Minibinder design against a phage Fe2OG dioxygenase domain protein

The target is an Fe2OG dioxygenase domain-containing protein from Synechococcus phage ACG-2014b.

Target sequence: MKKILFVENFLSQEECEFCINFFDSKMGDSFQYGDNNTTPLDLLPYEKDFSIFNERTINLCKSLYPSEYTISNNELVKWYPGISSMKLHLDFSTDIWSAIVYLNDGYYGGKTFFENTMEITPKKGSIVLFSGSKIPHGVTPLINGNRYTLAYWISENV

Starting binder sequence: MKIYRVELKDFLGEVFIDYEGNLHINQEMKYDTDDPLVEFNMVYFLNEFKEAKDKGIDLKDLIDELIAEGYVLDAIEFEQ

Predicted complex (target, then binder):
């Protein structure tokens, strides 16, 4: 079944700052072009550094539906004003859960949206977890301020 | 803590404030559908409870209002 979940303060303020500082320490001023014009940092090589957040996210998935899960991918993503957006899309069919943790807020634009829906206003530390392989979703153009997110794509073990 | 399970036309909701004071909203479609109006109403539900929490509005009072408007069909409260 298709689900949308929201949890306040899934990461603390200090945990959000850790994630942003980790991104900046690894990526500096790096920029990566693509359809979204964002800079992702792949976190699979850094499982030890992110084990607490990974486990917390997996446990959230288990609370919704008991199963064995694998993180197919996770990323820290920096979004840039004036150029970053994400077109409406579906995630891979094998990824049962998609999750977005908002590491900061106060920017203008750059809001998660679903097809024909209102936008979700970001709240620092909150998570939105949803059936991203079944619910089309995107991010509106970022107009002002930088946006940082921690993203998860999660599959069932087979 | 008090947990509210809420029935709407096309989806079920579960809403509560945990012991740390953090809002949780869980929503599940009752049936498989690609109707974007169901997704719209799920996001509307989510936004209403976020706004209520931010404004200090009691969750039960919002649920009662949504029942009176016909948006919520039924609700149960339980302790966990």
């Amino acid at each position: 079944m298709k689900k949308i979940l929201f949890v306040e303060n899934f990461l603390s303020q200090e945990e959000c700052e850790f994630c942003i500082n980790f991104f900046d320490s690894k990526m500096g001023d790096s920029f990566q072009y693509g359809d979204n014009n964002t800079t992702p940092l792949d976190l699979l090589p850094y499982e030890k550094d992110f084990s607490i957040f990974n486990e917390r996210t997996i446990n959230l998935c288990k609370s919704l539906y008991p199963s064995e899960y694998t993180i197919s991918n996770n990323e820290l993503v920096k979004w840039y004003p004036g150029i970053s957006s994400m077109k409406l899309h579906l995630d891979f069919s094998t990824d049962i859960w998609s999750a977005i943790v908002y590491l900061n807020d106060g920017y203008y634009g750059g809001k998660t949206f679903f097809e024909n829906t209102m936008e979700i206003t970001p709240k620092k530390g909150s998570i939105v977890l949803f059936s991203g392989s079944k619910i089309p979703h995107g991010v509106t153009p970022l107009i002002n301020g930088n946006r940082y997110t921690l993203a998860y794509w999660i599959s069932e073990n087979v | 803590m008090k947990i509210y399970r809420v029935e709407l036309k096309d989806f079920l909701g579960e809403v509560f404030i945990d012991y740390e004071g953090n809002l949780h909203i869980n929503q599940e479609m009752k049936y498989d559908t690609d109707d974007p109006l169901v997704e719209f109403n799920m996001v509307y539900f989510l936004n209403e409870f976020k706004e209520a929490k931010d404004k200090g509005i009691d969750l039960k009072d919002l649920i009662d209002e949504l029942i009176a408007e016909g948006y919520v069909l039924d609700a149960i409260e339980f302790e966990q």

All structures and effects on binding described here are computed predictions, not laboratory measurements.

The first candidate changes the binder's third strand with Leu23Lys and Ile25Met. Both original residues rest against the target's Phe6 and form backbone hydrogen bonds, Leu23 with target Glu8 and Ile25 with Phe6. Predicted affinity is much lower, and the binder has no reliable placement. Disturbing the hydrophobic cover over Phe6 may destabilize the strand pairing, though either change could be responsible.

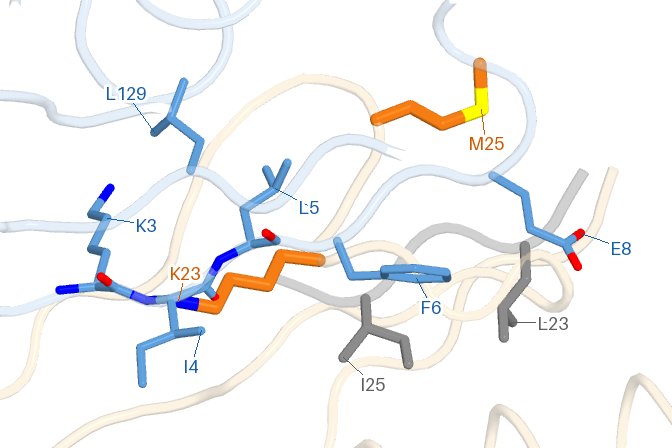
Leu23Lys and Ile25Met overlaid on the earlier pose near target Phe6 and Glu8, with old side chains gray, new ones orange and target residues blue. In every panel, a dashed line is a polar contact in that particular model; only those that persist from model to model count as bonds in the text.

Leu23Arg comes next, together with Pro36Lys in the binder's first helix, where the proline touches target Asn116. The predicted effect is strongly negative, again without a dependable pose. A charged side chain may suit the Phe6 surface poorly, but the loss of the proline could also account for this.

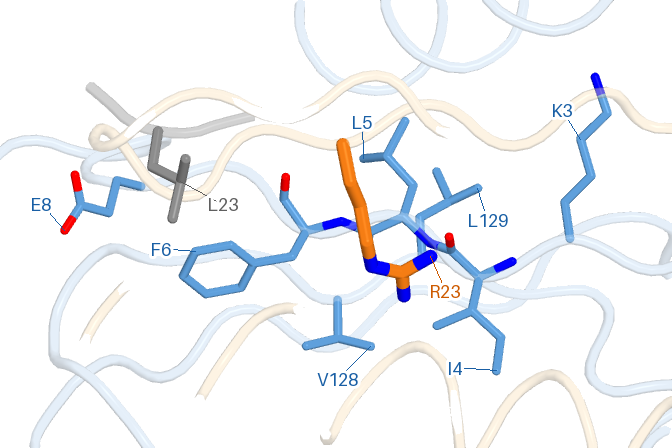
Leu23Arg overlaid on the earlier pose near target Phe6 and Glu8.

Phe40Leu alters a helix residue lying against the target's Thr117 and Met118. This candidate is a far poorer predicted binder. Leucine reaches Met118 but not Thr117, and probably cannot cover this loop as a broad aromatic ring does.

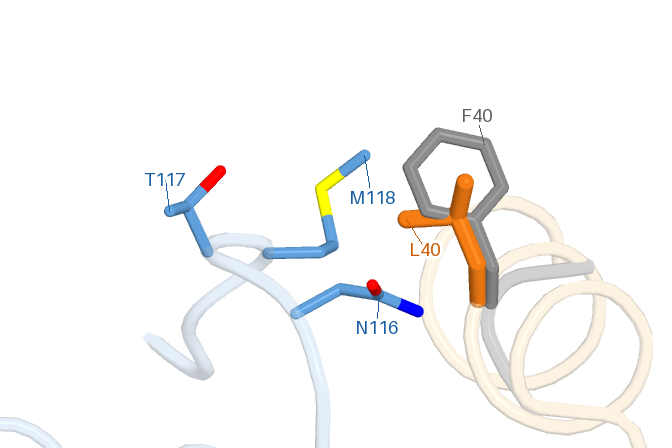
Phe40Leu beside target Thr117 and Met118.

Glu39His replaces a helix glutamate that touches target Ile135 and sits near the like charge of target Glu115. The modelled interface deteriorates. Histidine keeps the Ile135 contact, and binder Glu28 gains a salt bridge to target Lys3. The contacts do not explain the decline, but removing the repulsion is evidently not enough.

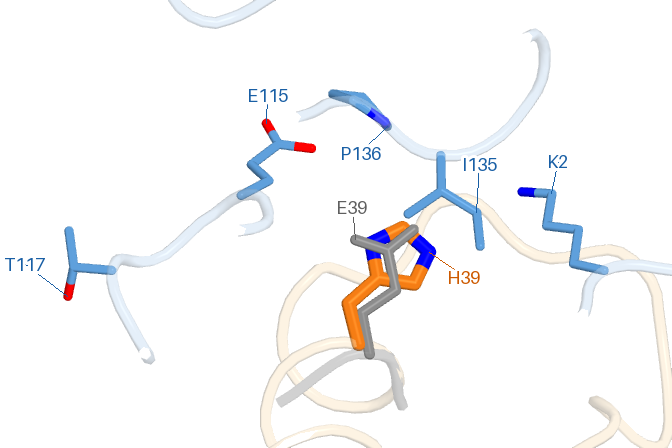
Glu39His near target Glu115 and Ile135.

Glu39Tyr varies the same site and is paired with Leu23Tyr, at the leucine contacting target Phe6 and Glu8. The combination is predicted to be severely damaging. Tyr39 hydrogen-bonds to target Lys2 and touches Glu115, Ile135 and Pro136, while Tyr23 retains the backbone bonds but loses the leucine's packing. That loss may outweigh the added contacts, although the two changes cannot be separated.

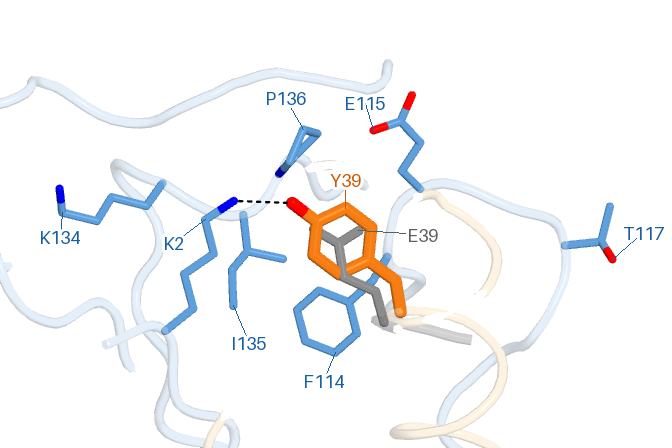
Glu39Tyr among target Lys2, Glu115, Ile135 and Pro136.

Lys50Ile changes a helix lysine that leans on target Phe6 and hydrogen-bonds to the backbone of target Thr121. Predicted affinity is higher, and this candidate becomes the current lead. Isoleucine gives up the hydrogen bond and packs against the target's Phe6 and Lys123. A nonpolar side chain likely fits better beside the ring, and it also removes a positive charge near Lys123.

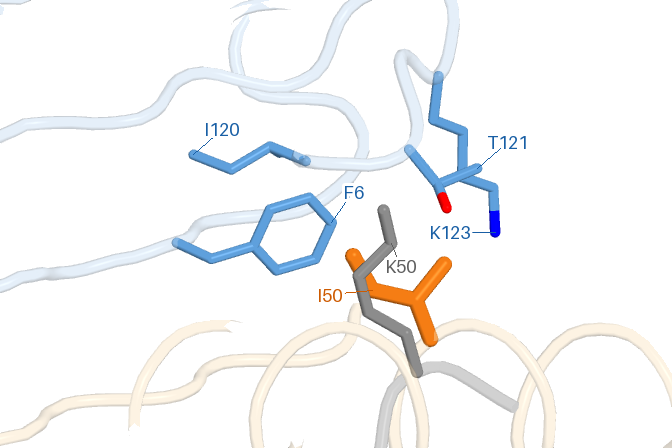
Lys50Ile beside target Phe6, Thr121 and Lys123.

Met42Gln and Asp54Thr both fall in the helix. Met42 contacts target Ile4, and Asp54 forms a salt bridge with target Lys123 while lying close to Glu8. Against the current lead, the modelled interface deteriorates sharply. Gln42 only grazes the target's Lys2 and Ile4, Thr54 has a hydrogen bond in place of the salt bridge, and binder Gln27 loses its backbone bond to Ile4. Weaker hydrophobic packing may loosen the strand, and the lost charge pair may contribute.

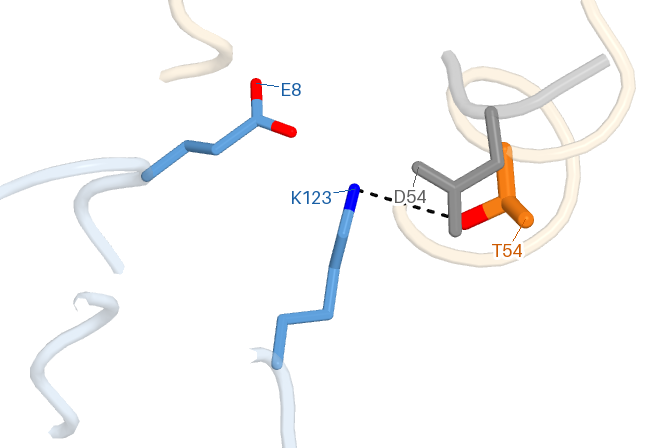
Asp54Thr near target Glu8 and Lys123.

Gln27Tyr alters a strand residue that pairs with target Ile4 through its backbone. The result is a poorer predicted binder. The backbone bond survives and the ring finds no target contact, so the contacts offer no clear cause.

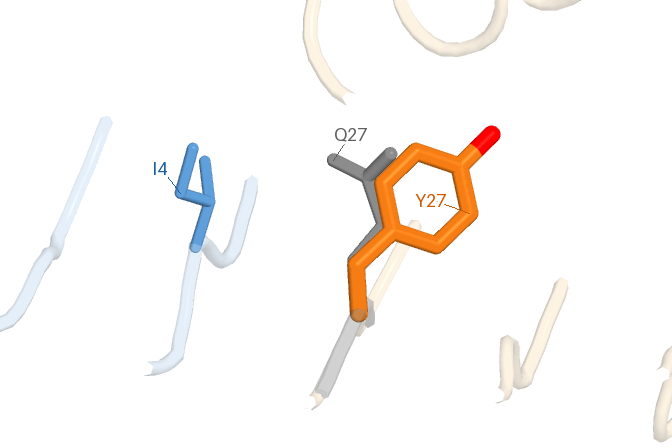
Gln27Tyr beside target Ile4.

The next candidate combines Ile17Thr, at a second-strand position with no consistent target contact, and Asn26Leu, where the asparagine touches target Leu5. The pair is predicted to be advantageous, and both changes join Ile50 in the current lead. Leu26 keeps the Leu5 contact and also reaches Leu64 in a target helix, while Thr17 stays out of the interface. The small leucine cluster is a plausible explanation, but neither change is tested alone.

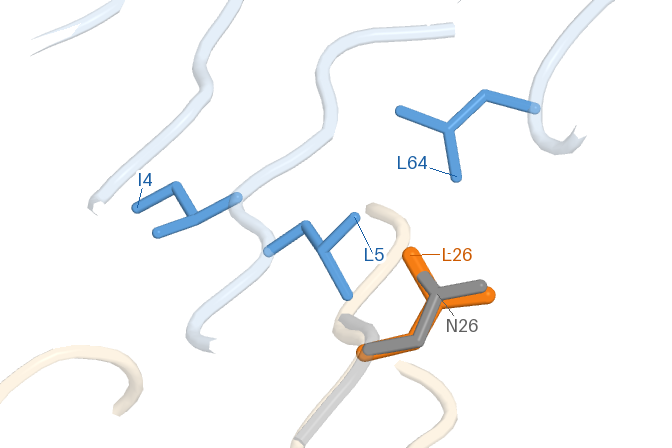
Asn26Leu beside target Leu5 and Leu64.

Met29Pro is tried with Glu39Asp. Met29 touches target Lys2 and pairs with its backbone, and Glu39 lies near target Glu115. Predicted affinity is lower than for the current lead. Pro29 still touches Lys2 but loses the backbone bond, a likely cost. Asp39 forms a salt bridge with Lys2 while binder Asp34 loses its own, so that lysine trades partners.

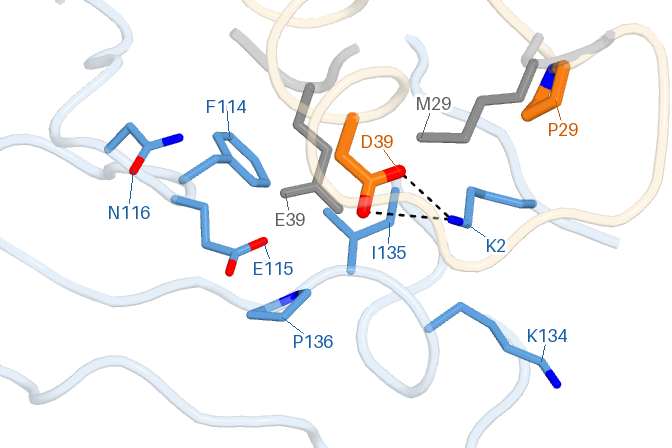
Met29Pro and Glu39Asp near target Lys2 and Glu115.

Tyr31Thr shrinks a binder loop residue that just brushes target Met1. The predicted effect is about neutral, and the change is not kept. Threonine is equally peripheral, suggesting that the ring contributes little. Neighboring binder Asp32 picks up contacts with target Met1 and Lys2 without evident benefit.

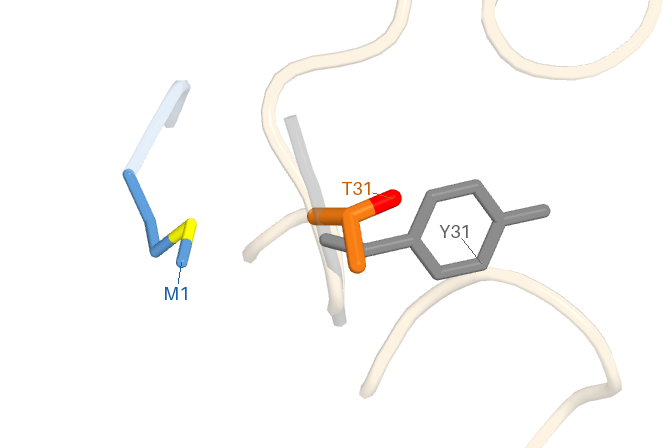
Tyr31Thr near target Met1.

Gln27Ile revisits the strand position paired with target Ile4. It is predicted to be tolerated, with no real gain, so Gln27 stays. The backbone bond persists, as it does with tyrosine. This position seems to work through its main chain, accepting glutamine or isoleucine more readily than a bulky ring.

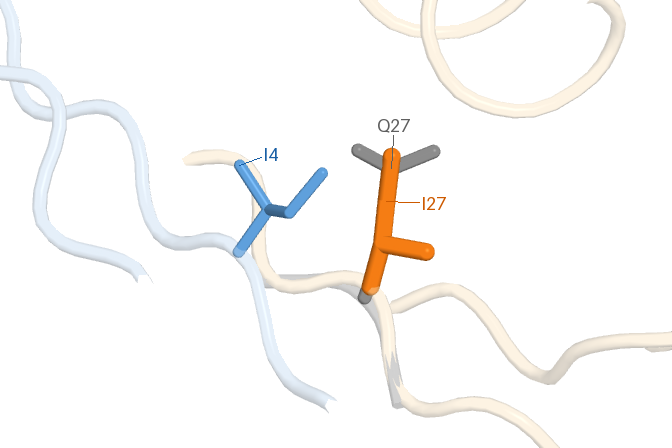
Gln27Ile beside target Ile4.

Met29Pro now appears alone, replacing the methionine that touches and pairs with target Lys2. The predicted effect is negative. Proline keeps the side-chain contact but loses the hydrogen bond, and a new salt bridge from binder Glu39 to Lys2 does not compensate. With no amide hydrogen and a constrained backbone, proline probably cuts the strand pairing short, which could also explain the earlier result with Glu39Asp.

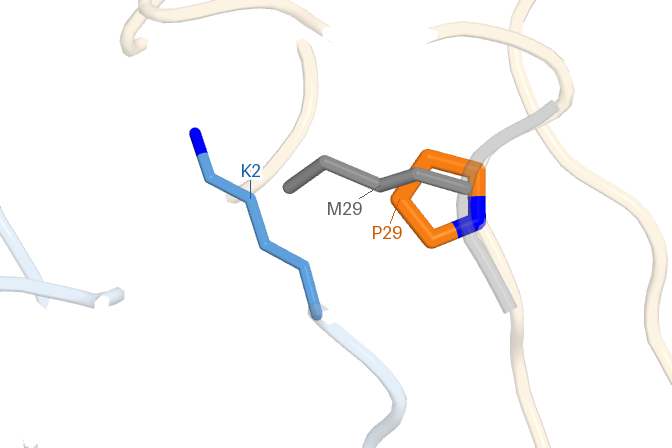
Met29Pro beside target Lys2.

Ile25Leu and Lys53Phe change the strand isoleucine resting on target Phe6 and a helix lysine salt-bridged to target Glu8. The modelled interface deteriorates. Leu25 preserves the backbone bond but no longer packs on Phe6, and Phe53 touches Glu8 without balancing its charge. Either loss could matter, and the first suggests that side-chain shape counts as well as hydrophobicity.

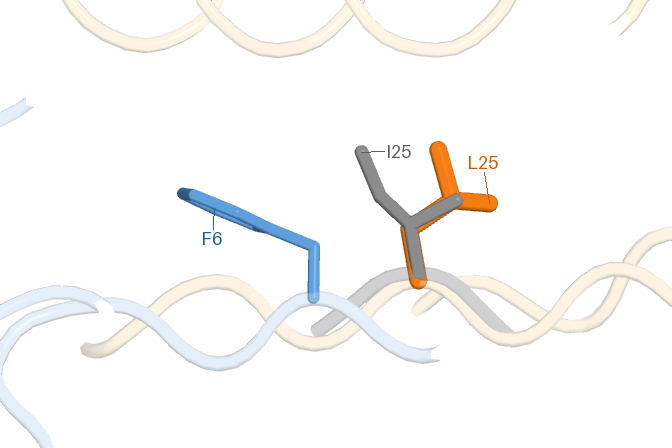
Ile25Leu beside target Phe6.

Asn47Thr replaces a helix asparagine that hydrogen-bonds to the backbone of target Glu119 and Thr121, and to the Thr121 side chain. Predicted affinity is lower. Threonine touches target Met118 instead, and binder Ile50 loses contact with target Lys123. The shorter side chain apparently cannot substitute for an amide that both donates and accepts hydrogen bonds along this loop.

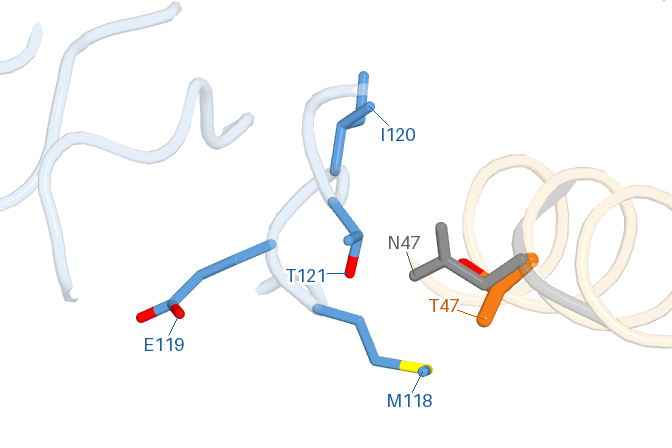
Asn47Thr near target Met118, Glu119 and Thr121.

Asp34Asn accompanies Phe40Tyr. In the current lead, loop residue Asp34 is salt-bridged to target Lys2 and Phe40 rests on target Met118. Predicted affinity is essentially unchanged, and neither change is kept. Asn34 hydrogen-bonds to Lys2, and Tyr40 covers target Thr117 and Met118. Both are conservative, and the contrast with Phe40Leu supports a preference for an aromatic ring, though opposing effects could be cancelling.

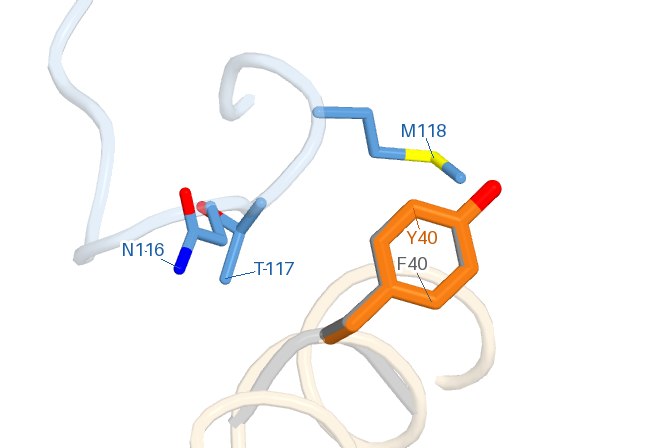
Phe40Tyr beside target Thr117 and Met118.

Pro36Ser changes the helix proline, which in the current lead only skims the target's Glu115 and Asn116. This candidate is a much poorer predicted binder, with no trustworthy pose. Such light contacts hardly explain so large an effect. Proline may instead fix the local backbone and position the helix, which would also fit the result for the candidate carrying Pro36Lys.

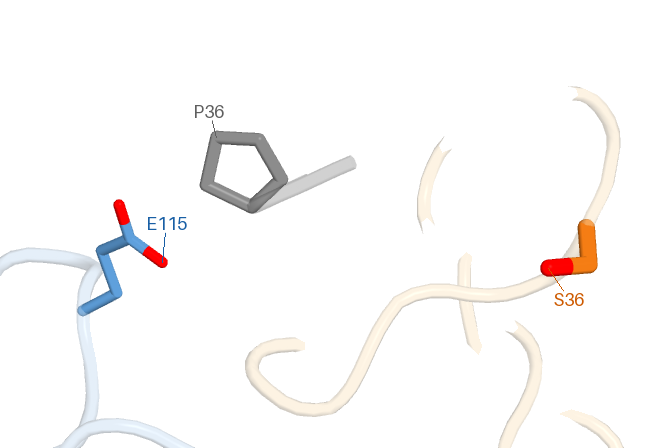
Pro36Ser overlaid on the earlier pose near target Glu115.

Glu39Leu returns to the glutamate near target Glu115. The modelled interface improves, and this candidate becomes the current lead. Leu39 packs against target Ile135, and binder Val43 gains contact with target Thr117. Histidine also removes the like charge and touches Ile135, yet does not help, so the benefit probably depends on a nonpolar, aliphatic side chain fitting against the isoleucine.

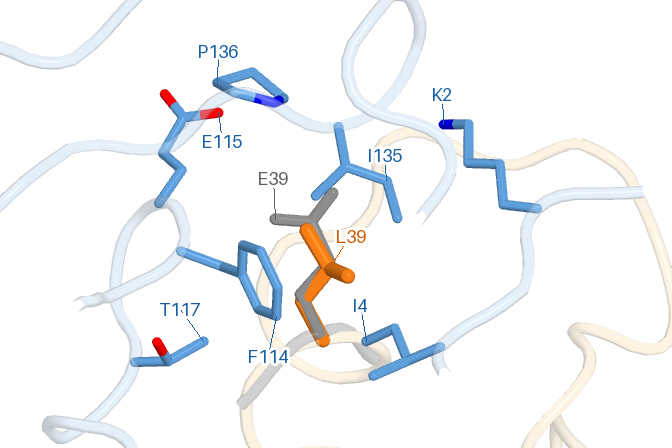
Glu39Leu near target Glu115, Thr117 and Ile135.

The best design overall is this last candidate, carrying Ile17Thr, Asn26Leu, Glu39Leu and Lys50Ile. Its predicted affinity is much higher than that of the starting binder, and its interface is modelled with confidence.

Final binder sequence: MKIYRVELKDFLGEVFTDYEGNLHILQEMKYDTDDPLVLFNMVYFLNEFIEAKDKGIDLKDLIDELIAEGYVLDAIEFEQ

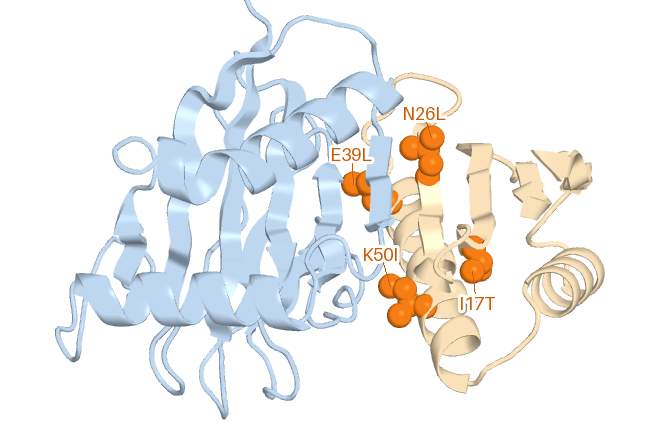
The final complex, with the target pale blue, the binder pale orange and side chains that differ from the start as orange spheres.

For this target, the predictions favor a binder strand that pairs with the target's N-terminal stretch, through backbone bonds from binder positions 23, 25, 27 and 29 to target Glu8, Phe6, Ile4 and Lys2. Alongside the strand they favor aliphatic packing: binder Leu23, Ile25 and Ile50 around target Phe6, Leu39 against target Ile135, and probably Met42 on target Ile4 and Leu26 against target Leu5 and Leu64.

In the binder helix, the predictions favor proline at 36, an aromatic ring at 40 over target Met118, and asparagine at 47 to hydrogen-bond with target Glu119 and Thr121. The salt bridges from binder Lys53 to target Glu8 and from binder Asp54 to target Lys123 appear worth keeping, though each is only altered alongside another change. Binder position 31 looks permissive.

The changes to avoid, on these predictions, are proline within the paired strand, tyrosine at 27, histidine at 39, leucine at 40, threonine at 47 and loss of Pro36. Charged or aromatic residues at 23 and a polar residue at 42 are also suspect, on the weaker evidence of combined changes.